The binder covered a broad surface on its target, an HK97 gp10 family phage protein: the exposed edges of two strands, and the largely hydrophobic helical faces nearby. It was an 83-residue minibinder, with three strands followed by a long helix. Every structure and binding outcome described here was computed, and none was measured.

The target sequence: MAEAKIEGLSALVQKFNALKYTGPQIRSVVKKNGAELQQQTQKNMLEEYKGHYEGKKFVKPTGATRRSAAVEIKDNGMTAVVAPNTSYFPYLEYGTRFMEARPTLGPAFKRVSPIFIEDIKRIINES

The starting binder, our first lead: DRHVTGIVKLQEAEYLEDENGNDIPMALLLNIYVDGYVQTVVKLLGPGATKEAVLETAREYAKEYAEEVAAALEAEEEEEEEQ

Folding the sequences together gives this model.
């Protein structure tokens, strides 16, 4: 049976102060940017996951990790989540002592996050 | 029959500054650790998201990943017994 604990989030939780903006405009921006996060992550994966050699054999990417990067909308439209779920994704993203990192999700996060924040600011300023 | 626990740790966050100068978390990059395995989760948070909803969603993903790892470990044990 599986359980979950949250650790290392205490500072974030203390800072959490929701702006109390809800409604269809916010849900639309969350959905739009979640889709963009998915698309950018999957684009990065197509660019970075080119295969590798195992001895003399070249092993092509299967696409499983890319397909697992599908966005999920949560919290009644207030949260978008991308969480690739293949067992080897973290080794691709962060590398190992024998394999160089091929980051995909991290760069997508850095690209999309400021756009998302600007979209939210626009809605708040127009309210 | 295996019992595993997922642990959620914050790796990166992006913030919106409110009218009072407080930083409001808007985007999170989380790592979930299960028995040496790691899953990375990115969340974009609408301003109406509550901390309870954010924590519950993170817990759901951690539990789901822990279940996936537990199942994979059980499958490895069964394969070894058959071989």
């Amino acid at each position: 049976m599986a359980e979950a604990k949250i650790e290392g989030l205490s500072a974030l939780v203390q800072k959490f102060n929701a702006l109390k903006y809800t409604g269809p405009q916010i849900r639309s921006v969350v959905k739009k940017n979640g889709a963009e996060l998915q698309q950018q992550t999957q684009k990065n994966m197509l660019e970075e996951y080119k295969g590798h050699y195992e001895g003399k054999k070249f092993v092509k990417p299967t696409g499983a990790t890319r397909r697992s990067a599908a966005v999920e909308i949560k919290d009644n439209g207030m949260t978008a989540v991308v969480a690739p779920n293949t067992s080897y994704f973290p080794y691709l993203e962060y590398g190992t002592r024998f394999m160089e990192a091929r980051p995909t999700l991290g760069p997508a996060f850095k690209r999309v996050s400021p756009i998302f924040i600007e979209d939210i600011k626009r809605i708040i300023n127009e309210s | 029959d295996r019992h595993v626990t997922g642990i959620v740790k914050l790796q990166e966050a992006e913030y919106l500054e409110d009218e009072n100068g407080n930083d409001i978390p808007m985007a999170l990059l989380l790592n979930i650790y299960v028995d040496g395995y790691v899953q990375t989760v990115v969340k974009l948070l609408g301003p109406g998201a509550t901390k309870e909803a954010v924590l519950e969603t993170a817990r759901e993903y951690a539990k789901e990943y822990a279940e996936e790892v537990a199942a994979a470990l059980e499958a490895e044990e069964e394969e070894e017994e058959e071989q």

Each variant was built on the current lead and compared with it. Mutations always refer to the binder.

## Positions 24 and 44

With p.Ile24Val + p.Leu44Phe, the binder was predicted to bind less readily. Val24, in the second strand, kept its contacts with target Asn17 and Leu19. Phe44, in the third, reached beyond target Asn33 and Phe116 to Leu37, Phe109, Val112 and Ser113. The ring may have crowded that pocket, though either mutation could have been responsible.

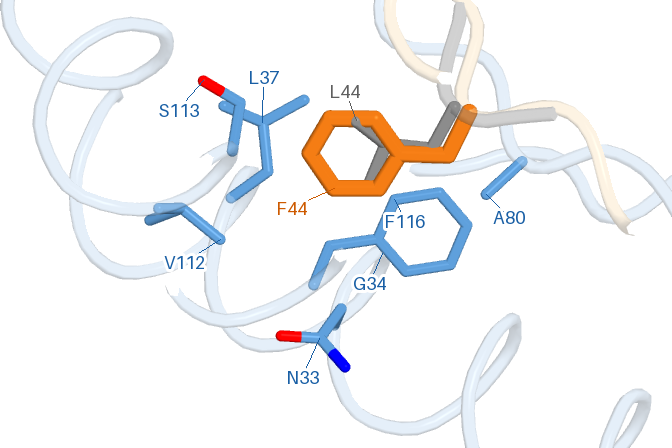
Here is p.Leu44Phe near Asn33, Leu37 and Phe116, with the old side chain gray, the new one orange and target residues blue. Each close-up shows one of several predicted models, with close polar atoms joined by dashes; the discussion ignores those that don't recur across predictions.

## Position 68

The predicted affinity conferred by p.Glu68Ser roughly equaled that of the current lead. Neither side chain at this helix position made steady contact with the target, which probably explained the indifference. We kept glutamate.

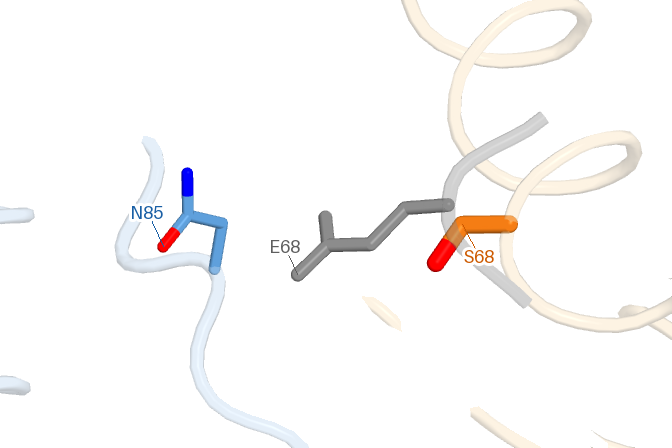
This view shows p.Glu68Ser with target Asn85.

## Positions 27 and 55

The variant p.Ala27Val + p.Leu55Phe was modelled as an about equally effective binder. Val27, in the second strand, added target Ser113 and Phe116 to its contact with Phe109. In the helix, Phe55 lay against target Leu9 and Val13, as leucine had. The extra bulk brought no net benefit and was not retained.

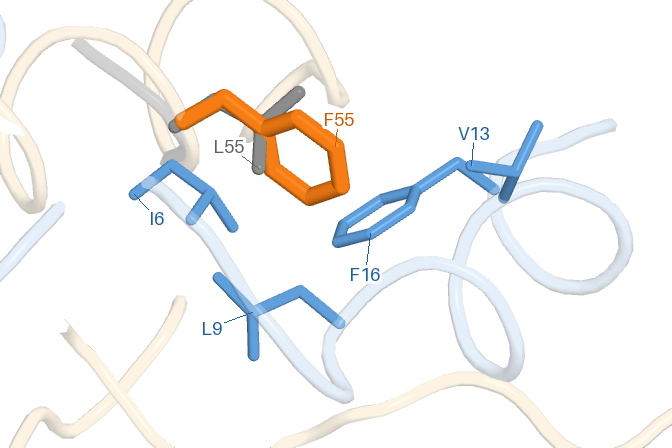
Target Ile6, Leu9, Val13 and Phe16 are drawn around p.Leu55Phe.

## Positions 12 and 51

Following p.Glu12Ile + p.Lys51Leu, predicted binding was reduced. In the first strand, residue 12 traded target Phe109 for Leu12, while helix residue 51 stayed against target Phe16. Both mutations replaced a charge with a hydrophobic group, and their effects could not be separated.

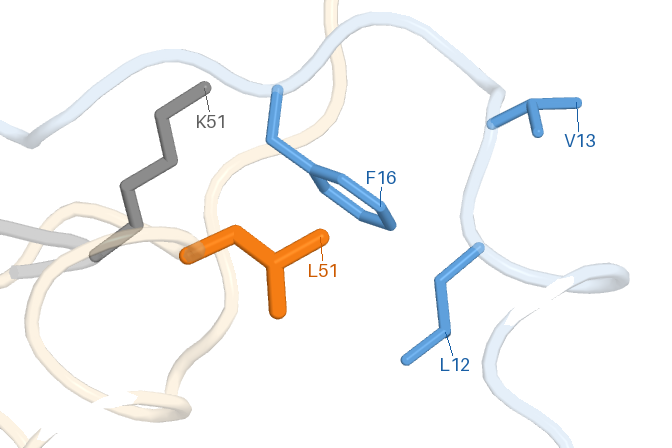
Here p.Lys51Leu appears beside target Leu12, Val13 and Phe16.

## Positions 27 and 66

Carrying p.Ala27Ile + p.Ala66Ile, the binder was expected to engage its target less readily. Ile27 touched target Ser113 as well as Phe109, and Ile66, in the helix, rested on target Ala2 and Ala4, where alanine had only grazed the strand. However, binder Thr5 lost target Lys5, and binder Val54 lost target Phe16. The added bulk may have disturbed the fit elsewhere.

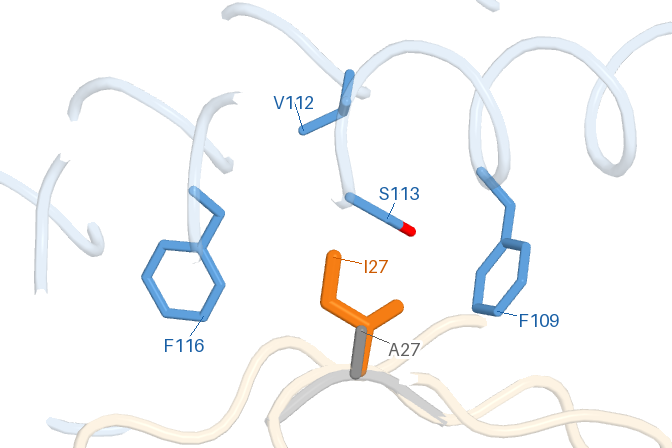
This close-up places p.Ala27Ile among target Phe109, Val112, Ser113 and Phe116.

## Positions 40 and 64

The computed affinity of p.Thr40Pro + p.Glu64Arg exceeded that of the current lead. In the third strand, threonine had hydrogen-bonded to target Tyr94 and touched Leu105; proline instead nestled against target Phe89, Pro90 and Tyr94, a good setting for a nonpolar ring. In the helix, Glu64 had lacked a steady partner, whereas Arg64 formed a salt bridge with target Glu72, despite the like charge of nearby Lys74. Either could have helped, and both were carried forward.

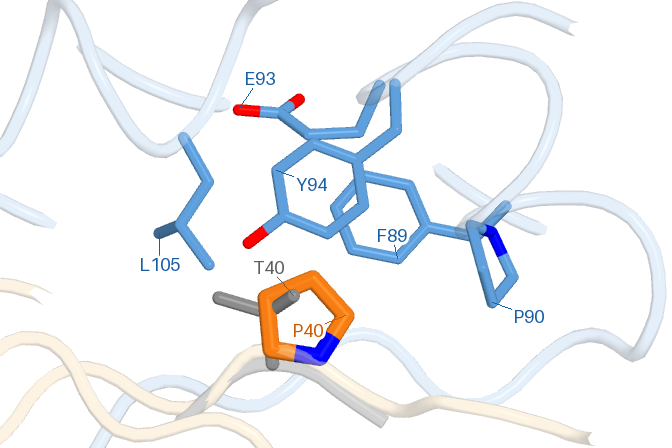
Here p.Thr40Pro is shown with target Phe89, Pro90, Tyr94 and Leu105.

## Position 42

As a variant of the current lead, p.Val42Gly was a stronger predicted binder. Glycine gave up valine's packing against target Leu37, Leu105 and Phe109, but kept the third strand's backbone hydrogen bonding to Val82. Binder Leu29 now reached target Leu105, and binder Glu68 hydrogen-bonded to target Asn85. Removing the side chain perhaps let the surfaces settle together. This became the lead.

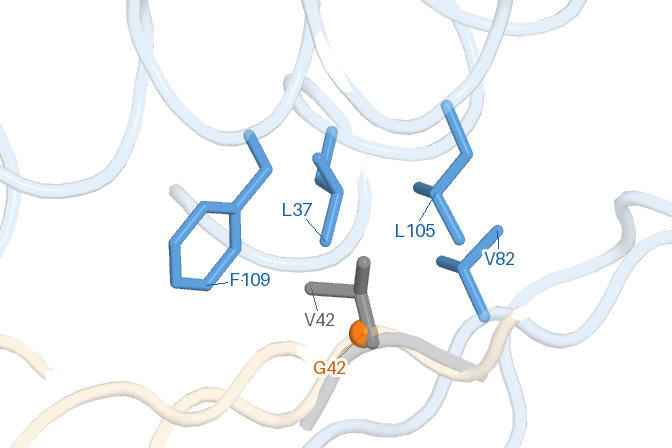
Target Leu37, Val82, Leu105 and Phe109 are drawn around p.Val42Gly.

## Position 28

After p.Leu28Ser, modelled binding fell sharply. Leucine, in the second strand, had packed against target Leu12; serine merely brushed target Phe109. Binder Arg2 and Val4 also lost their backbone hydrogen bonds to target Met1. A small polar residue probably left a gap in the hydrophobic packing, with effects reaching the first strand.

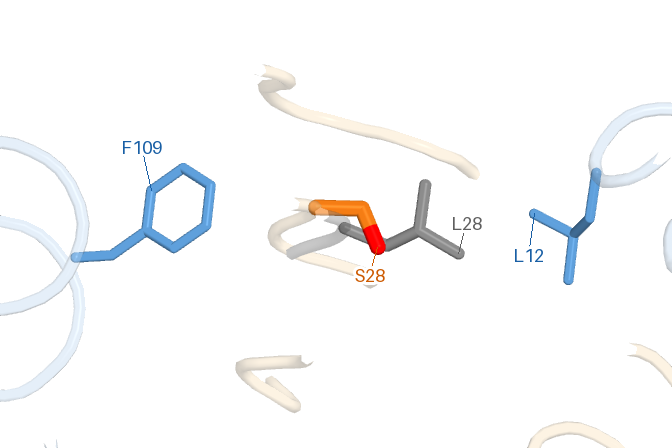
This view shows p.Leu28Ser with target Leu12 and Phe109.

## Position 59

With p.Arg59Asp, the binder was predicted to bind less readily. This helix residue still touched target Ile6, but the first strand changed register: binder Arg2 paired with target Glu3 instead of Met1, and binder Val4 with target Lys5. Arginine's long side chain may have supported the original alignment in a way that short, acidic aspartate could not.

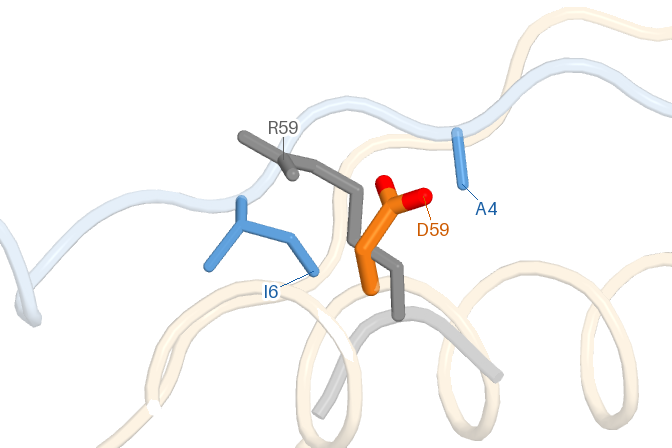
Here p.Arg59Asp appears beside target Ala4 and Ile6.

## Positions 24 and 38

The expected affinity of p.Ile24Phe + p.Val38Ile trailed far behind the current lead's. Phe24 added target Ala18 to its contacts with Asn17 and Leu19. In the third strand, Ile38 touched target Pro90, giving up valine's packing on Tyr94 and its hydrogen bond involving the backbone at Thr86. Binder Gln39 and Pro40 lost contacts too, suggesting a disturbed strand, although neither mutation was tested alone.

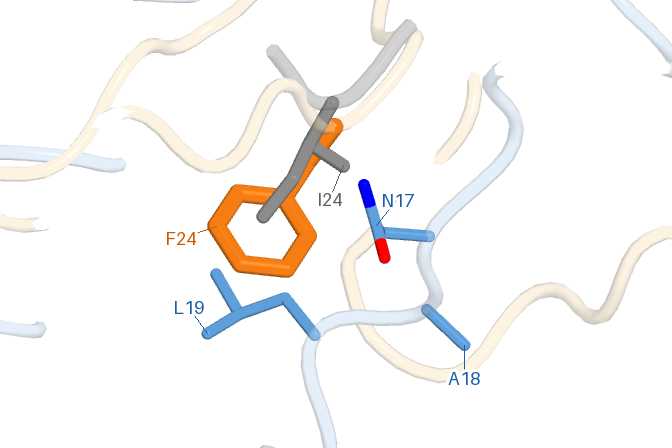
This close-up shows p.Ile24Phe with target Asn17, Ala18 and Leu19.

## Position 6

The variant p.Gly6Ser was a weaker binder in the prediction. Glycine, in the first strand, had made backbone hydrogen bonds to target Glu3 and Lys5; serine kept only the Lys5 pairing. Binder Leu55 and Ala62 also parted from target Ile6 and Ala4, respectively. Apparently there was little room even for a small side chain.

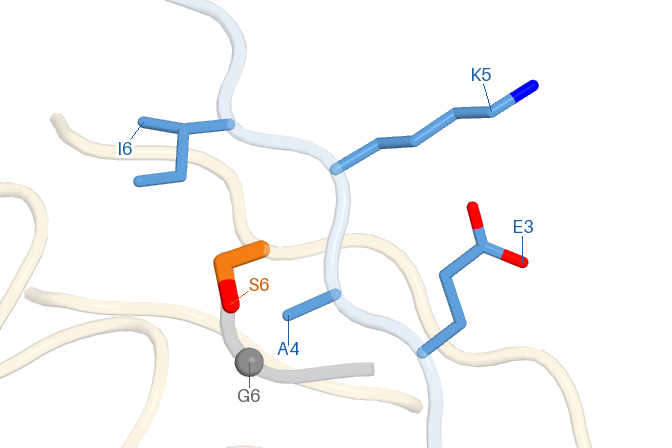
The target stretch from Glu3 to Ile6 is drawn alongside p.Gly6Ser.

## Position 51

Following p.Lys51Ser, computed binding was reduced. Serine touched target Val13 and Phe16, as lysine had, while binder Ala62 lost target Ala4. The local contacts did not explain the decline. Since the earlier leucine-containing variant had also fallen back, lysine's reach or charge may have mattered.

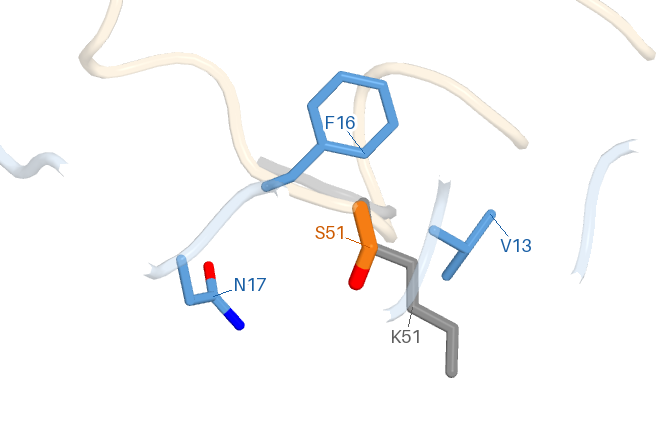
Here p.Lys51Ser is shown near target Val13, Phe16 and Asn17.

## Position 57

Bearing p.Thr57Asp, the binder was expected to bind less readily. Threonine had packed against target Lys74, and aspartate kept that contact while adding a salt bridge. The contacts alone would have suggested a gain. Perhaps aspartate's poor fit to a helix, or the cost of shedding water from its charge, outweighed the attraction.

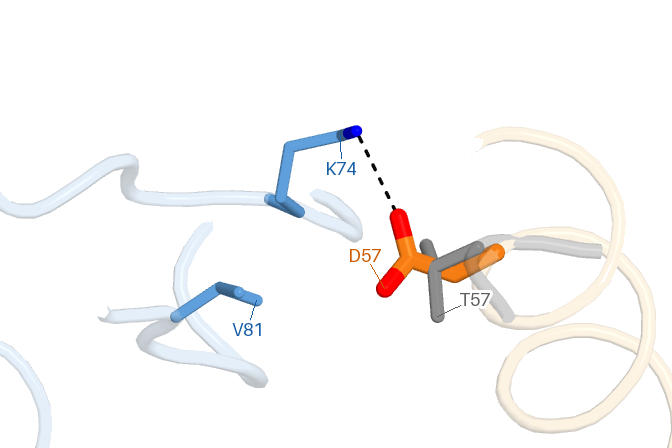
This view shows p.Thr57Asp with target Lys74 and Val81.

## Positions 28 and 61

The modelled affinity conferred by p.Leu28Phe + p.Tyr61Phe trailed that of the current lead. Phe28 spread from target Leu12 onto Leu9, Val13 and Phe16, while binder Lys51 lost Phe16. In the helix, Phe61 still packed against target Lys74, Val81 and Ala83, but lacked the hydroxyl that had hydrogen-bonded to Glu72. Crowding, the missing bond, or both could have been the cause.

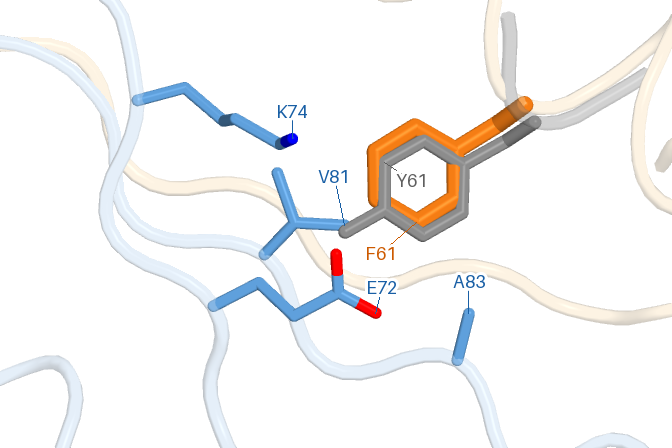
Target Glu72, Lys74, Val81 and Ala83 are drawn around p.Tyr61Phe.

## Position 58

As a variant of the current lead, p.Ala58Gly was a much weaker predicted binder. Alanine had only grazed target Ile6, and glycine made no steady contact. Yet the whole binder shifted, with its His3 losing target Glu3 and its Glu14 losing target Phe109. Glycine tends to destabilize helices, so the methyl group probably mattered more for the binder's structure than for direct contact.

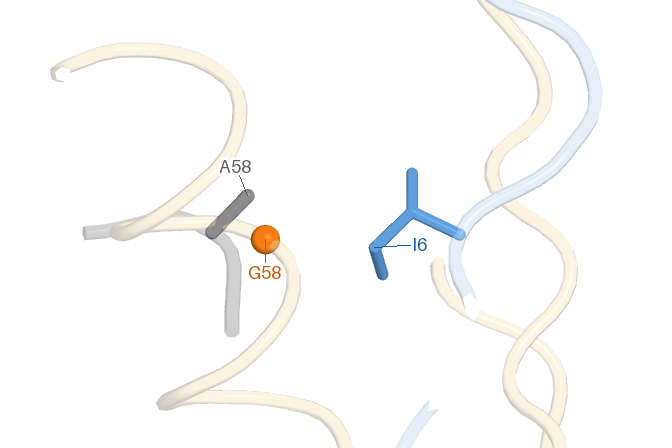
Here p.Ala58Gly appears beside target Ile6.

## Position 45

After p.Leu45Trp, predicted binding was diminished. Leucine, in the third strand, had packed against target Phe16 and Thr79, whereas tryptophan only skimmed target Met78, Thr79 and Phe116. Contacts along the binder's first strand rearranged too. The large ring seemed unable to use the space that leucine had filled.

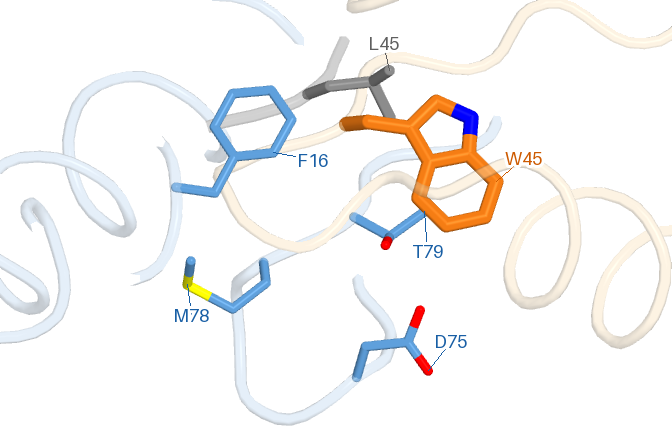
This close-up places p.Leu45Trp among target Phe16, Asp75, Met78 and Thr79.

## Position 43

With p.Lys43Met, the binder was predicted to bind more readily. Both side chains, in the third strand, rested on target Val81. Neighboring binder Leu44 regained target Leu37, although a few contacts elsewhere lapsed. Methionine offered similar reach without a charge, which plausibly suited the nonpolar valine and the positive Lys74 nearby. This became the lead.

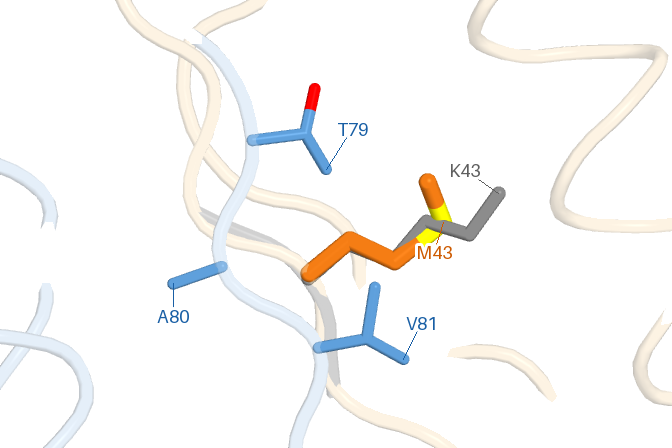
Here p.Lys43Met is shown with target Thr79, Ala80 and Val81.

## Position 23

The computed affinity of p.Asp23Thr about matched that of the current lead. Aspartate, in the second strand, had made only glancing contact with target Lys15, and threonine was similarly loose against Lys15 and Asn17. The position appeared peripheral, and aspartate stayed.

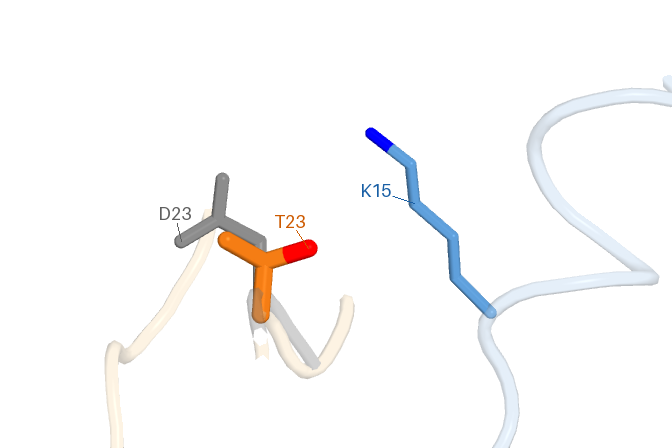
This view shows p.Asp23Thr beside target Lys15.

The best design overall carried p.Thr40Pro + p.Val42Gly + p.Lys43Met + p.Glu64Arg. It was predicted to bind far better than the starting design, with a confidently modelled interface.

Its sequence: DRHVTGIVKLQEAEYLEDENGNDIPMALLLNIYVDGYVQPVGMLLGPGATKEAVLETAREYAKRYAEEVAAALEAEEEEEEEQ

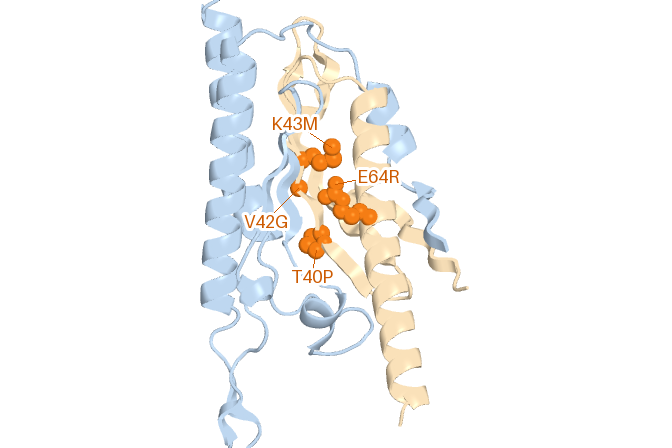
The whole final complex is shown with the target pale blue, the binder pale orange and the side chains that differ from the start as orange spheres.

So what did this target want? The predictions favored backbone pairing along both strand edges: binder Arg2, Val4, Gly6 and Val8 against target Met1 to Glu7, and binder Gly42, Leu44 and Gly46 against target Val82, Ala80 and Met78. Glycine was preferred to serine at binder position 6 and to valine at 42.

Around that framework, the predictions favored moderately sized nonpolar side chains: binder Leu28 on target Leu12, Leu45 on Phe16, Met43 on Val81, and Leu44 near Leu37 and Phe116. Binder Met26 and Pro47, never varied, covered the hydrophobic surface around target Ile120. Pro40, finally resting on target Pro84 and Leu105, and Arg64, bridging to target Glu72, were favored as a pair. In the binder's helix, the models supported keeping Lys51, Thr57, Ala58 and Arg59, and more tentatively Tyr61 with its hydrogen bond to target Glu72.

Above all, the predictions argued against serine at binder position 28 and glycine at 58. Variants with larger aromatic residues at 24, 28, 44 or 45 also fared worse, though only position 45 was tested alone. An extra contact, even a salt bridge, was no guarantee of better predicted binding, and the models favored side chains that fitted while leaving the strand pairing intact.